User: The target is an inhibitor I9 domain-containing protein from Micrococcaceae, possibly just one domain of it: MRGPKNDPSLRHPGPPAVGRGTIDGLILQVKKGSDRDEVDKKVARALEKFDVAAKPGLTMFDGSFVYSLEPGFKETRLDEVSEALEKLPEVTSVEPDSQARMQ

The starting design is an antibody Fv: VH: EVQLVESGAEVKKPGSSVKVSCKASGDSFRNYYYSWVRQAPGQGLEWMGGILLLFGRINYAQKFQGRVTITADESTSTAYMELSSLRSEDTAVYYCARTPPEAPKPGGDNSKKYVWGQGTTVTVSS VL: QSALTQPASVSGSLGQSVTISCTGSSSDVENFPYVSWYQQHPGKAPNLMIYDTIRLSGVSNRFSGSKSGNTASLTISGLQAEDEADYYCSSFGNDRQEVFGGGTKLTVL

Structure prediction before any mutation:
């Protein structure tokens, strides 16, 4: 699980559904001046070896690129997938697109 | 027109905690990014963190990691920021702000979509 | 210390133009995809004026944003008394950390 370490309200005392651990969305932080279309192509290619197709989503106010994944991948592969995407010169960080609310 | 109404001013002792609320008017609370920015007297703006329920996203400024907790209650359209272990240097005005999650496009966005609360003054003194 | 550097103050006469700069610290790790500009009058909350080089509708066309290299600039033309305020640039650094510049106090003479 990637995210703030001392954010226990995001953690899941009984949420096996979240713990079933399929990631179907990613949020990528990118370098200044990155072209959306070029990054989209590189992301799609990098995800091919995981048998994951990425659909480009919105560009966030903070400049991040959102992707929806179909199919998603198991959460246990997040480090592996993130590592592959972070090798792209435009990508500075990768975060799963997951609900913040566990209250 | 959307408004963000923050809770009232607080006077706190060192070592205590404060929880500031930010109630949003209008609908679609979960679709917006709610952030917290503070400003000490005579100083600049300092981002503390933010929450976006739609994408399950909470981010904290590293300076406040471990002391700040940001939550939201969709049923009351209210965002919260709690700062613990208060010190005198935490004396500041605490703003909440609402931002559409999508980046503006040329000719498309109105500045009224980017709303700030009135600010909550928190004074930490012994 | 902020990774976005602004002059502490600028001044200009009524009807003139001023430019406020915002320069990022150059690091391969700290890339700012966009710089936003906020105006803050005394005792009031900040107000978003410009995202990157896009002026939001409802903001006077006397305000414009530009960028070149690692520097963004806010230009205010036709200065009016109400333009006297603090101006902040902002962006997002690594790990989605929002960063504000130190602020620039504009004095209208």
């Amino acid at each position: 699980m990637r995210g703030p370490k001392n954010d226990p309200s995001l953690r899941h005392p009984g949420p096996p559904a979240v713990g079933r651990g399929t990631i179907d969305g990613l949020i990528l932080q990118v370098k200044k001046g990155s072209d959306r279309d070029e990054v989209d192509k590189k992301v799609a290619r990098a995800l091919e070896k995981f048998d994951v197709a990425a659909k480009p989503g919105l560009t966030m106010f903070d400049g991040s690129f959102v992707y929806s994944l179909e199919p998603g991948f198991k959460e246990t592969r997040l480090d592996e997938v993130s590592e592959a995407l972070e090798k792209l010169p435009e990508v500075t960080s990768v975060e799963p697109d997951s609900q913040a609310r566990m209250q | 027109e959307v408004q963000l109404v923050e809770s009232g001013a607080e006077v706190k002792k060192p070592g205590s905690s404060v929880k500031v609320s930010c109630k949003a008017s209008g609908d679609s609370f979960r679709n917006y990014y709610y952030s917290w920015v503070r400003q000490a007297p005579g100083q600049g703006l300092e981002w503390m963190g933010g929450i976006l329920l739609l994408f399950g996203r909470i981010n904290y400024a590293q300076k406040f990691q471990g002391r700040v907790t940001i939550t939201a209650d969709e049923s009351t359209s209210t965002a919260y920021m709690e700062l613990s272990s208060l010190r005198s240097e935490d004396t500041a005005v605490y703003y909440c702000a609402r931002t559409p999650p999508e980046a503006p496009k040329p000719g498309g966005d109105n500045s009224k979509k980017y709303v700030w609360g009135q600010g909550t003054t928190v004074t930490v003194s012994s | 210390q902020s990774a976005l550097t602004q002059p502490a103050s600028v001044s200009g006469s009524l009807g003139q133009s001023v430019t406020i700069s915002c320069t990022g610290s150059s690091s391969d790790v700290e890339n700012f995809p966009y710089v936003s500009w906020y105006q803050q009058h005394p005792g009031k909350a900040p107000n978003l004026m410009i995202y990157d080089t896009i002026r939001l509708s409802g903001v006077s066309n006397r305000f414009s944003g530009s960028k070149s290299g690692n520097t963004a600039s806010l230009t205010i033309s036709g200065l009016q008394a109400e333009d006297e305020a603090d101006y902040y640039c902002s962006s997002f650094g690594n790990d989605r950390q929002e960063v504000f510049g130190g602020g620039t106090k504009l004095t209208v003479l």

How does it sit on the target?

Model: All structures and binding effects here are model predictions, so experiments might show something different. Binder residues carry H: or L: for the heavy or light chain, target residues have no prefix, and numbering is sequential along each chain.

The Fv surrounds the target's loop residue Phe61 with CDR-H3, L:Leu48, L:Tyr51 and L:Phe92. H:Phe55 lies against Ile27, Leu58, Met60 and Asp97. H:Arg57 forms a salt bridge with Asp62, as L:Arg96 does with Glu95, and the CDR-L3 backbone hydrogen-bonds to Gln29. This design is our initial reference.

User: What does H:R30Y + H:Y114F do?

Model: H:Arg30 in CDR-H1 grazes Gln99, and H:Tyr114 in CDR-H3 rests against Phe61. The mutant ranks about level with the reference, which stays. H:Tyr30 finds no lasting partner, while H:Phe114 still meets Phe61, suggesting that the hydroxyl is dispensable.

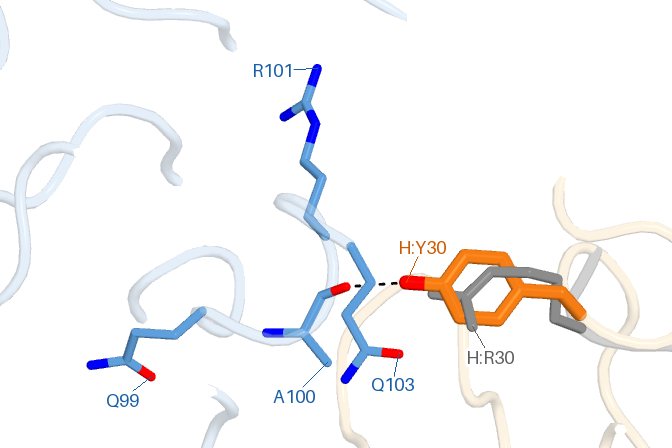
H:R30Y near Gln99 and Arg101, with the old side chain gray, the new one orange and target residues blue. The close-ups each come from a single predicted structure, whose polar contacts are dashed; only those that persist from model to model count as bonds in the text.

User: And H:L52F + H:P101A + H:A103P + L:Y34F?

Model: H:Leu52 brushes Met60, H:Pro101 and H:Ala103 make backbone hydrogen bonds with Phe61 and Thr59 respectively, and L:Tyr34 covers Gly63. Predicted binding is about the same, so nothing is kept. Both new phenylalanines reach Phe61, but other packing there disappears, and H:Pro103, lacking an amide hydrogen, loses the Thr59 bond. Gains and losses may cancel.

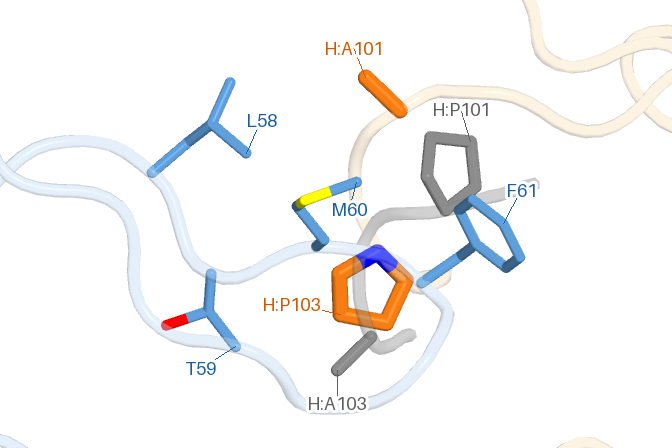
H:P101A + H:A103P beside the target stretch from Leu58 to Phe61.

User: What about H:E102S + H:A103S?

Model: In CDR-H3, H:Glu102 leans on Leu58, and H:Ala103 both touches Thr59 and bonds to its backbone. This mutant is a poorer predicted binder. It has no reliable modelled placement, so it is only a guess that small polar serines pack badly along this strand.

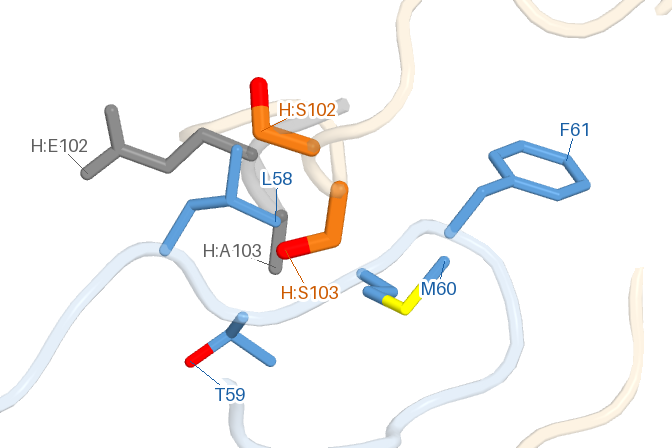
H:E102S + H:A103S with Leu58, Thr59, Met60 and Phe61.

User: How does H:R57N + H:I58T + H:P101A fare?

Model: In CDR-H2, H:Arg57 pairs with Asp62 and H:Ile58 contacts Leu10, while H:Pro101 in CDR-H3 bonds to the Phe61 backbone. The mutant scores above the reference and replaces it. In a shifted pose, H:Asn57 hydrogen-bonds to Glu95, Ser98 and the Pro96 backbone, H:Thr58 bonds to the His12 backbone, and H:Ala101 keeps the Phe61 bond. The short polar side chains plausibly repay the lost salt bridge, though no substitution is isolated.

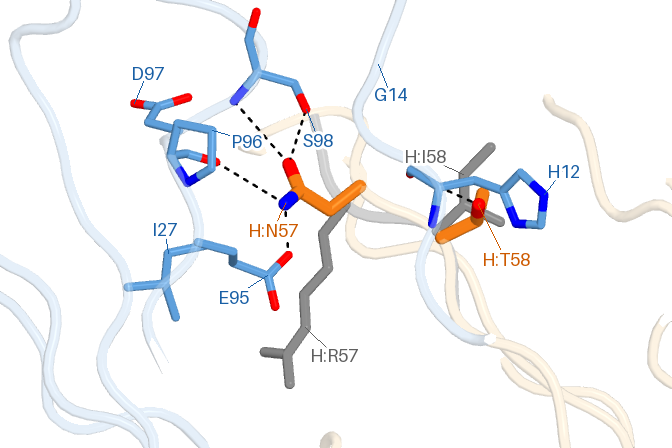
H:R57N + H:I58T near His12, Glu95 and Ser98, with the old binder laid onto the new pose.

User: What happens with H:L53N + H:N59P + H:E102N + L:R96Q?

Model: H:Leu53 has no stable contact, H:Asn59 skims Leu10 and Arg11, and H:Glu102 meets Leu58. L:Arg96 now forms salt bridges with Asp62 and Glu95, besides its backbone bond to Gln29. The mutant ranks far lower, and its placement is too uncertain to read contacts. Removing the positive charge between those acids is a likely cause, although proline could also distort CDR-H2.

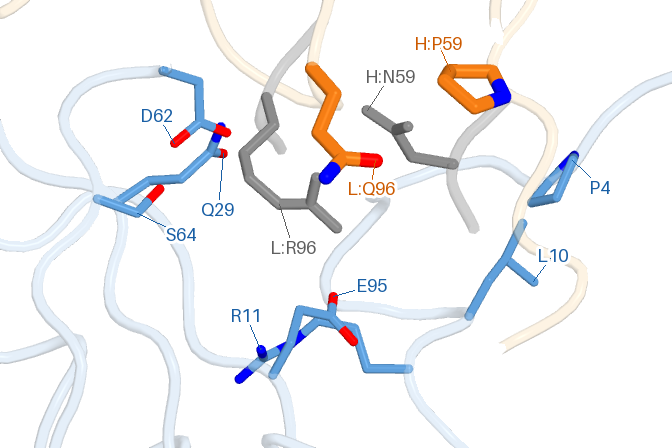
L:R96Q + H:N59P with Leu10, Arg11, Gln29, Asp62 and Glu95.

User: And H:N59V + L:N31D + L:F32Q?

Model: H:Asn59 lightly touches Leu10 and Arg11, as L:Asn31 and L:Phe32 in CDR-L1 do Lys32. The mutant is predicted to bind worse. L:Asp31 gains no salt bridge with Lys32, L:Gly69 loses its backbone bond to that lysine, and H:Asn57 loses bonds to Pro96 and the Ser98 side chain. These indirect losses may explain the drop.

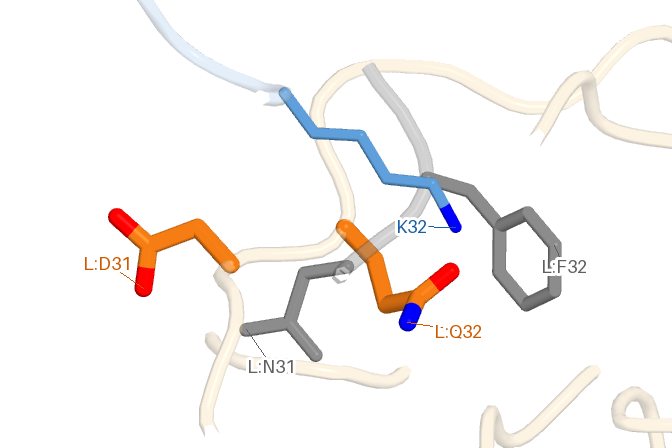
L:N31D + L:F32Q near Lys32, with the old binder overlaid on the new pose.

User: How does H:F55M + L:Y34W + L:Y51F fare?

Model: H:Phe55 in CDR-H2 lies against Ile27, Val66 and Asp97, L:Tyr34 grazes Gly63, and the framework residue L:Tyr51 touches Phe61 and hydrogen-bonds to its backbone. This mutant is a far poorer predicted binder, with no dependable pose. L:Phe51 lacks the bonding hydroxyl, and methionine may cover the hydrophobic strands less well, but the bulky tryptophan could also contribute.

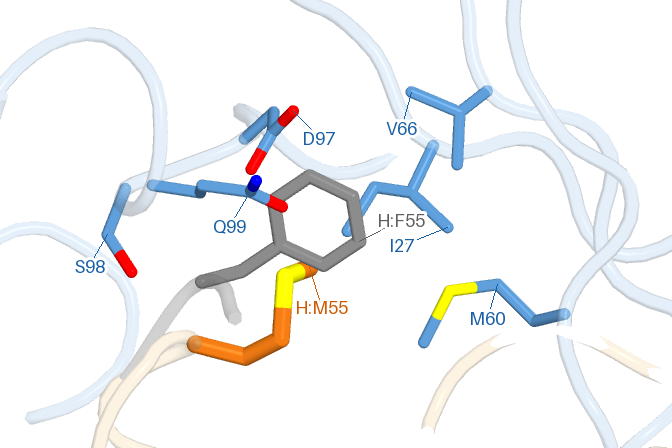
H:F55M with Ile27, Met60, Val66 and Asp97.

User: What does H:R30Y + H:L53T do?

Model: Neither H:Arg30 nor H:Leu53 steadily engages the target in this reference. The mutant scores about the same and is not kept. The pose moves, but both replacements remain unengaged, which is probably why they matter little.

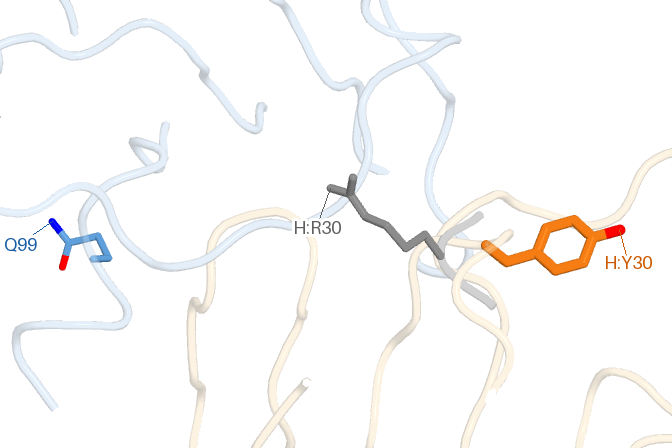
H:R30Y near Gln99.

User: What about H:L52F + H:G56Y + L:N31T + L:G93D?

Model: H:Leu52 contacts Met60, H:Gly56 skims His12 and Ser98, L:Asn31 brushes Lys32, and the L:Gly93 backbone bonds to Gln29. The mutant ranks higher and becomes the reference. H:Phe52 spans Met60, Phe61 and Asp62, and H:Tyr56 meets His12 and Pro15, though H:Asn57 loses some bonds. The light-chain replacements keep their old contacts, so added aromatic packing is the likeliest explanation.

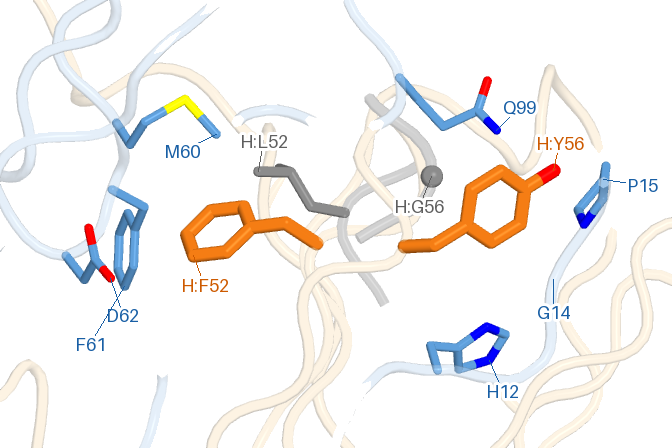
H:G56Y + H:L52F with His12, Pro15, Met60, Phe61 and Asp62.

User: And H:K112Y + L:F32Y + L:E98R?

Model: H:Lys112 and L:Glu98 have no lasting target partner, and L:Phe32 grazes Lys32. The mutant scores below the reference. Neither tyrosine adds a contact, and L:Arg98 just reaches Phe61. The contacts offer no clear explanation.

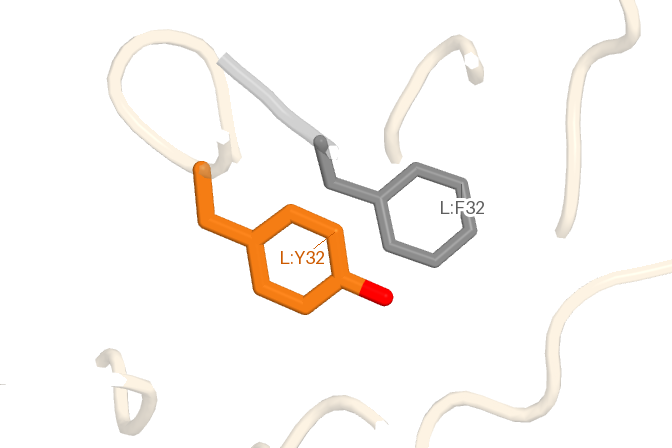
L:F32Y, with the old binder laid onto the new pose and no target residue close enough to draw.

User: How does H:S111T + L:E98R do?

Model: Neither H:Ser111 in CDR-H3 nor L:Glu98 in CDR-L3 holds the target. The mutant is predicted to bind far worse. L:Arg98 again brushes Phe61, while H:Tyr33 and H:Phe52 leave it. Reversing a charge so near this pocket may unsettle it.

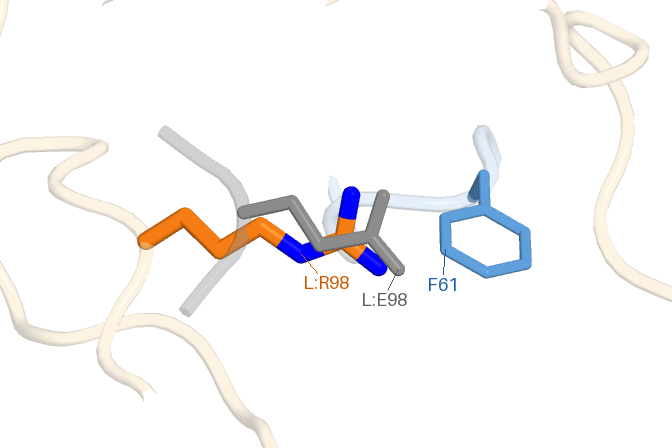
L:E98R beside Phe61.

User: What happens with H:F52L + H:N59H?

Model: H:Phe52 covers Met60 through Asp62, while H:Asn59 now has no steady contact. The mutant ranks lower. H:Leu52 reaches only Met60, and although H:His59 hydrogen-bonds to Glu95, that apparently fails to make up for the missing ring.

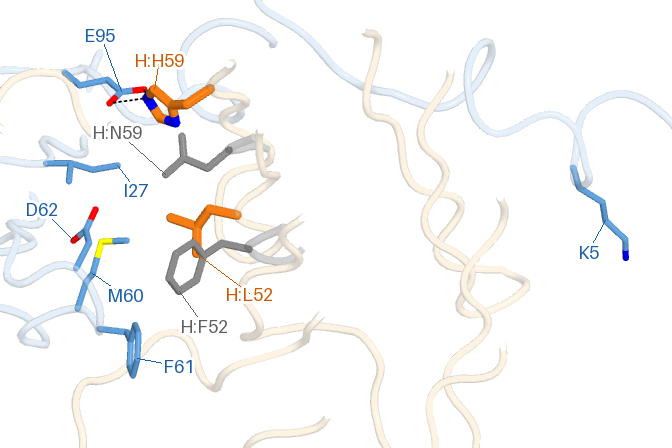
H:F52L + H:N59H with Met60, Phe61, Asp62 and Glu95.

User: And H:S28N + H:L54M + L:E98R?

Model: Of the old residues, only H:Leu54 touches the target, faintly, at Gln99. The mutant scores far below the reference. H:Asn28 stays unengaged, H:Met54 skims Ser98 and Gln99, and L:Arg98 approaches Phe61 as H:Tyr33 and H:Phe52 withdraw. L:E98R is the recurring suspect, though it never appears alone.

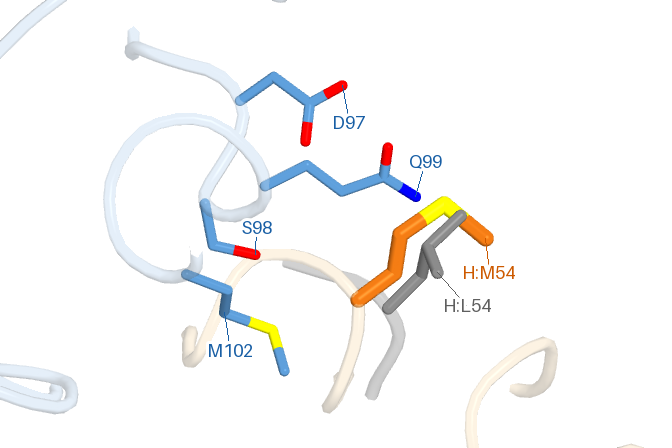
H:L54M near Asp97, Ser98, Gln99 and Met102.

User: What about H:N59Q + H:E102W + L:E30D + L:N94W?

Model: H:Asn59 is unengaged, H:Glu102 leans on Leu58, L:Glu30 grazes Lys32, and L:Asn94 holds Thr92 through packing and a backbone bond. The result is a much poorer predicted binder. H:Trp102 spreads across Leu58, Thr59, Met60 and Val66, but the other replacements touch only lightly, and CDR-L3 bonds to Thr92 and Gln29 are lost. Disturbing that loop may outweigh the extra packing.

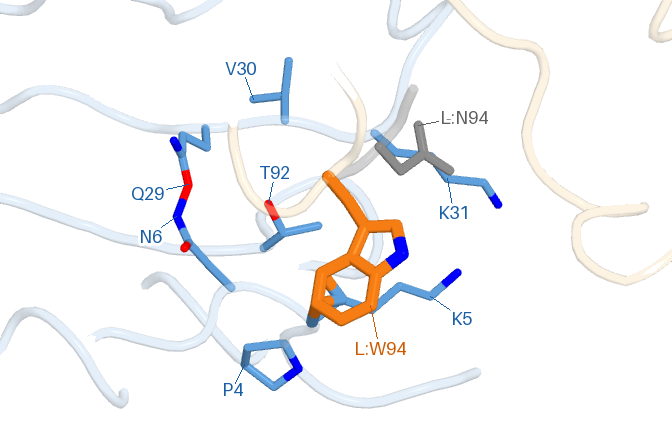
L:N94W with Pro4, Gln29 and Thr92.

User: What does H:Y114L + L:V29T do?

Model: H:Tyr114 rests against Phe61, and L:Val29 in CDR-L1 has no stable target contact. The mutant is predicted to bind better and becomes the reference. H:Leu114 still meets Phe61, and L:Thr29 stays unengaged. As the pose shifts, H:Phe52 gains Val66, and H:Phe55 gains Gly25 and a backbone bond to Ser98. H:Tyr33 and H:Phe52 leave Phe61 here too, so that loss alone cannot explain the earlier drops. The smaller leucine may let the Fv settle onto the strands, but either substitution could be responsible.

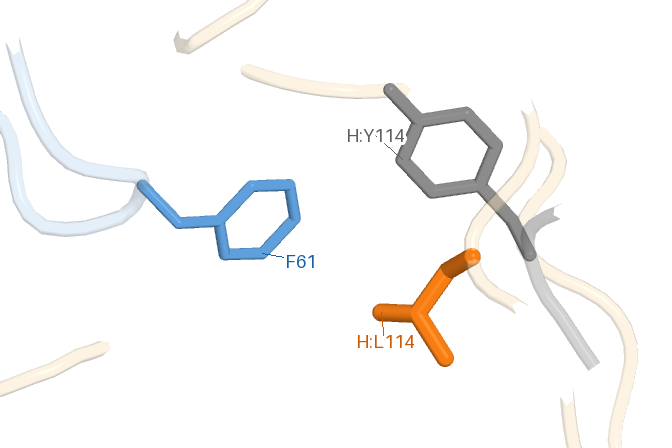
H:Y114L beside Phe61.

User: Which design is best overall?

Model: This latest reference ranks far higher than the start, with moderate confidence in its predicted interface. It carries H:L52F + H:G56Y + H:R57N + H:I58T + H:P101A + H:Y114L + L:V29T + L:N31T + L:G93D.

Its sequence is: VH: EVQLVESGAEVKKPGSSVKVSCKASGDSFRNYYYSWVRQAPGQGLEWMGGIFLLFYNTNYAQKFQGRVTITADESTSTAYMELSSLRSEDTAVYYCARTPAEAPKPGGDNSKKLVWGQGTTVTVSS VL: QSALTQPASVSGSLGQSVTISCTGSSSDTETFPYVSWYQQHPGKAPNLMIYDTIRLSGVSNRFSGSKSGNTASLTISGLQAEDEADYYCSSFDNDRQEVFGGGTKLTVL

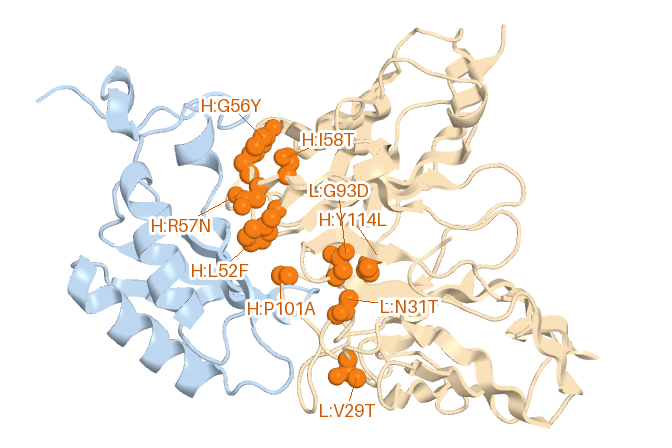
The final complex, with the target pale blue, the binder pale orange and side chains that differ from the start as orange spheres.

User: What does this target want from a binder?

Model: The predictions favor a largely hydrophobic pocket for Phe61, lined by H:Thr99, H:Pro100, H:Pro104, H:Leu114, L:Leu48 and the hydrogen-bonding L:Tyr51. They favor aromatic H:Phe52 and H:Phe55 over Ile27, Met60 and Val66, short polar H:Asn57 by Glu95 and Ser98, and positive L:Arg96 between Asp62 and Glu95. Backbone bonds from H:Ala103 to Thr59 and L:Asp93 to Gln29 support the fit.

Since the substitutions come in groups, the warnings are tentative: avoid arginine at L:98, tryptophan at L:94, paired serines at H:102 and H:103, and removal of the CDR-H2 phenylalanines, the L:Tyr51 hydroxyl or the L:Arg96 charge.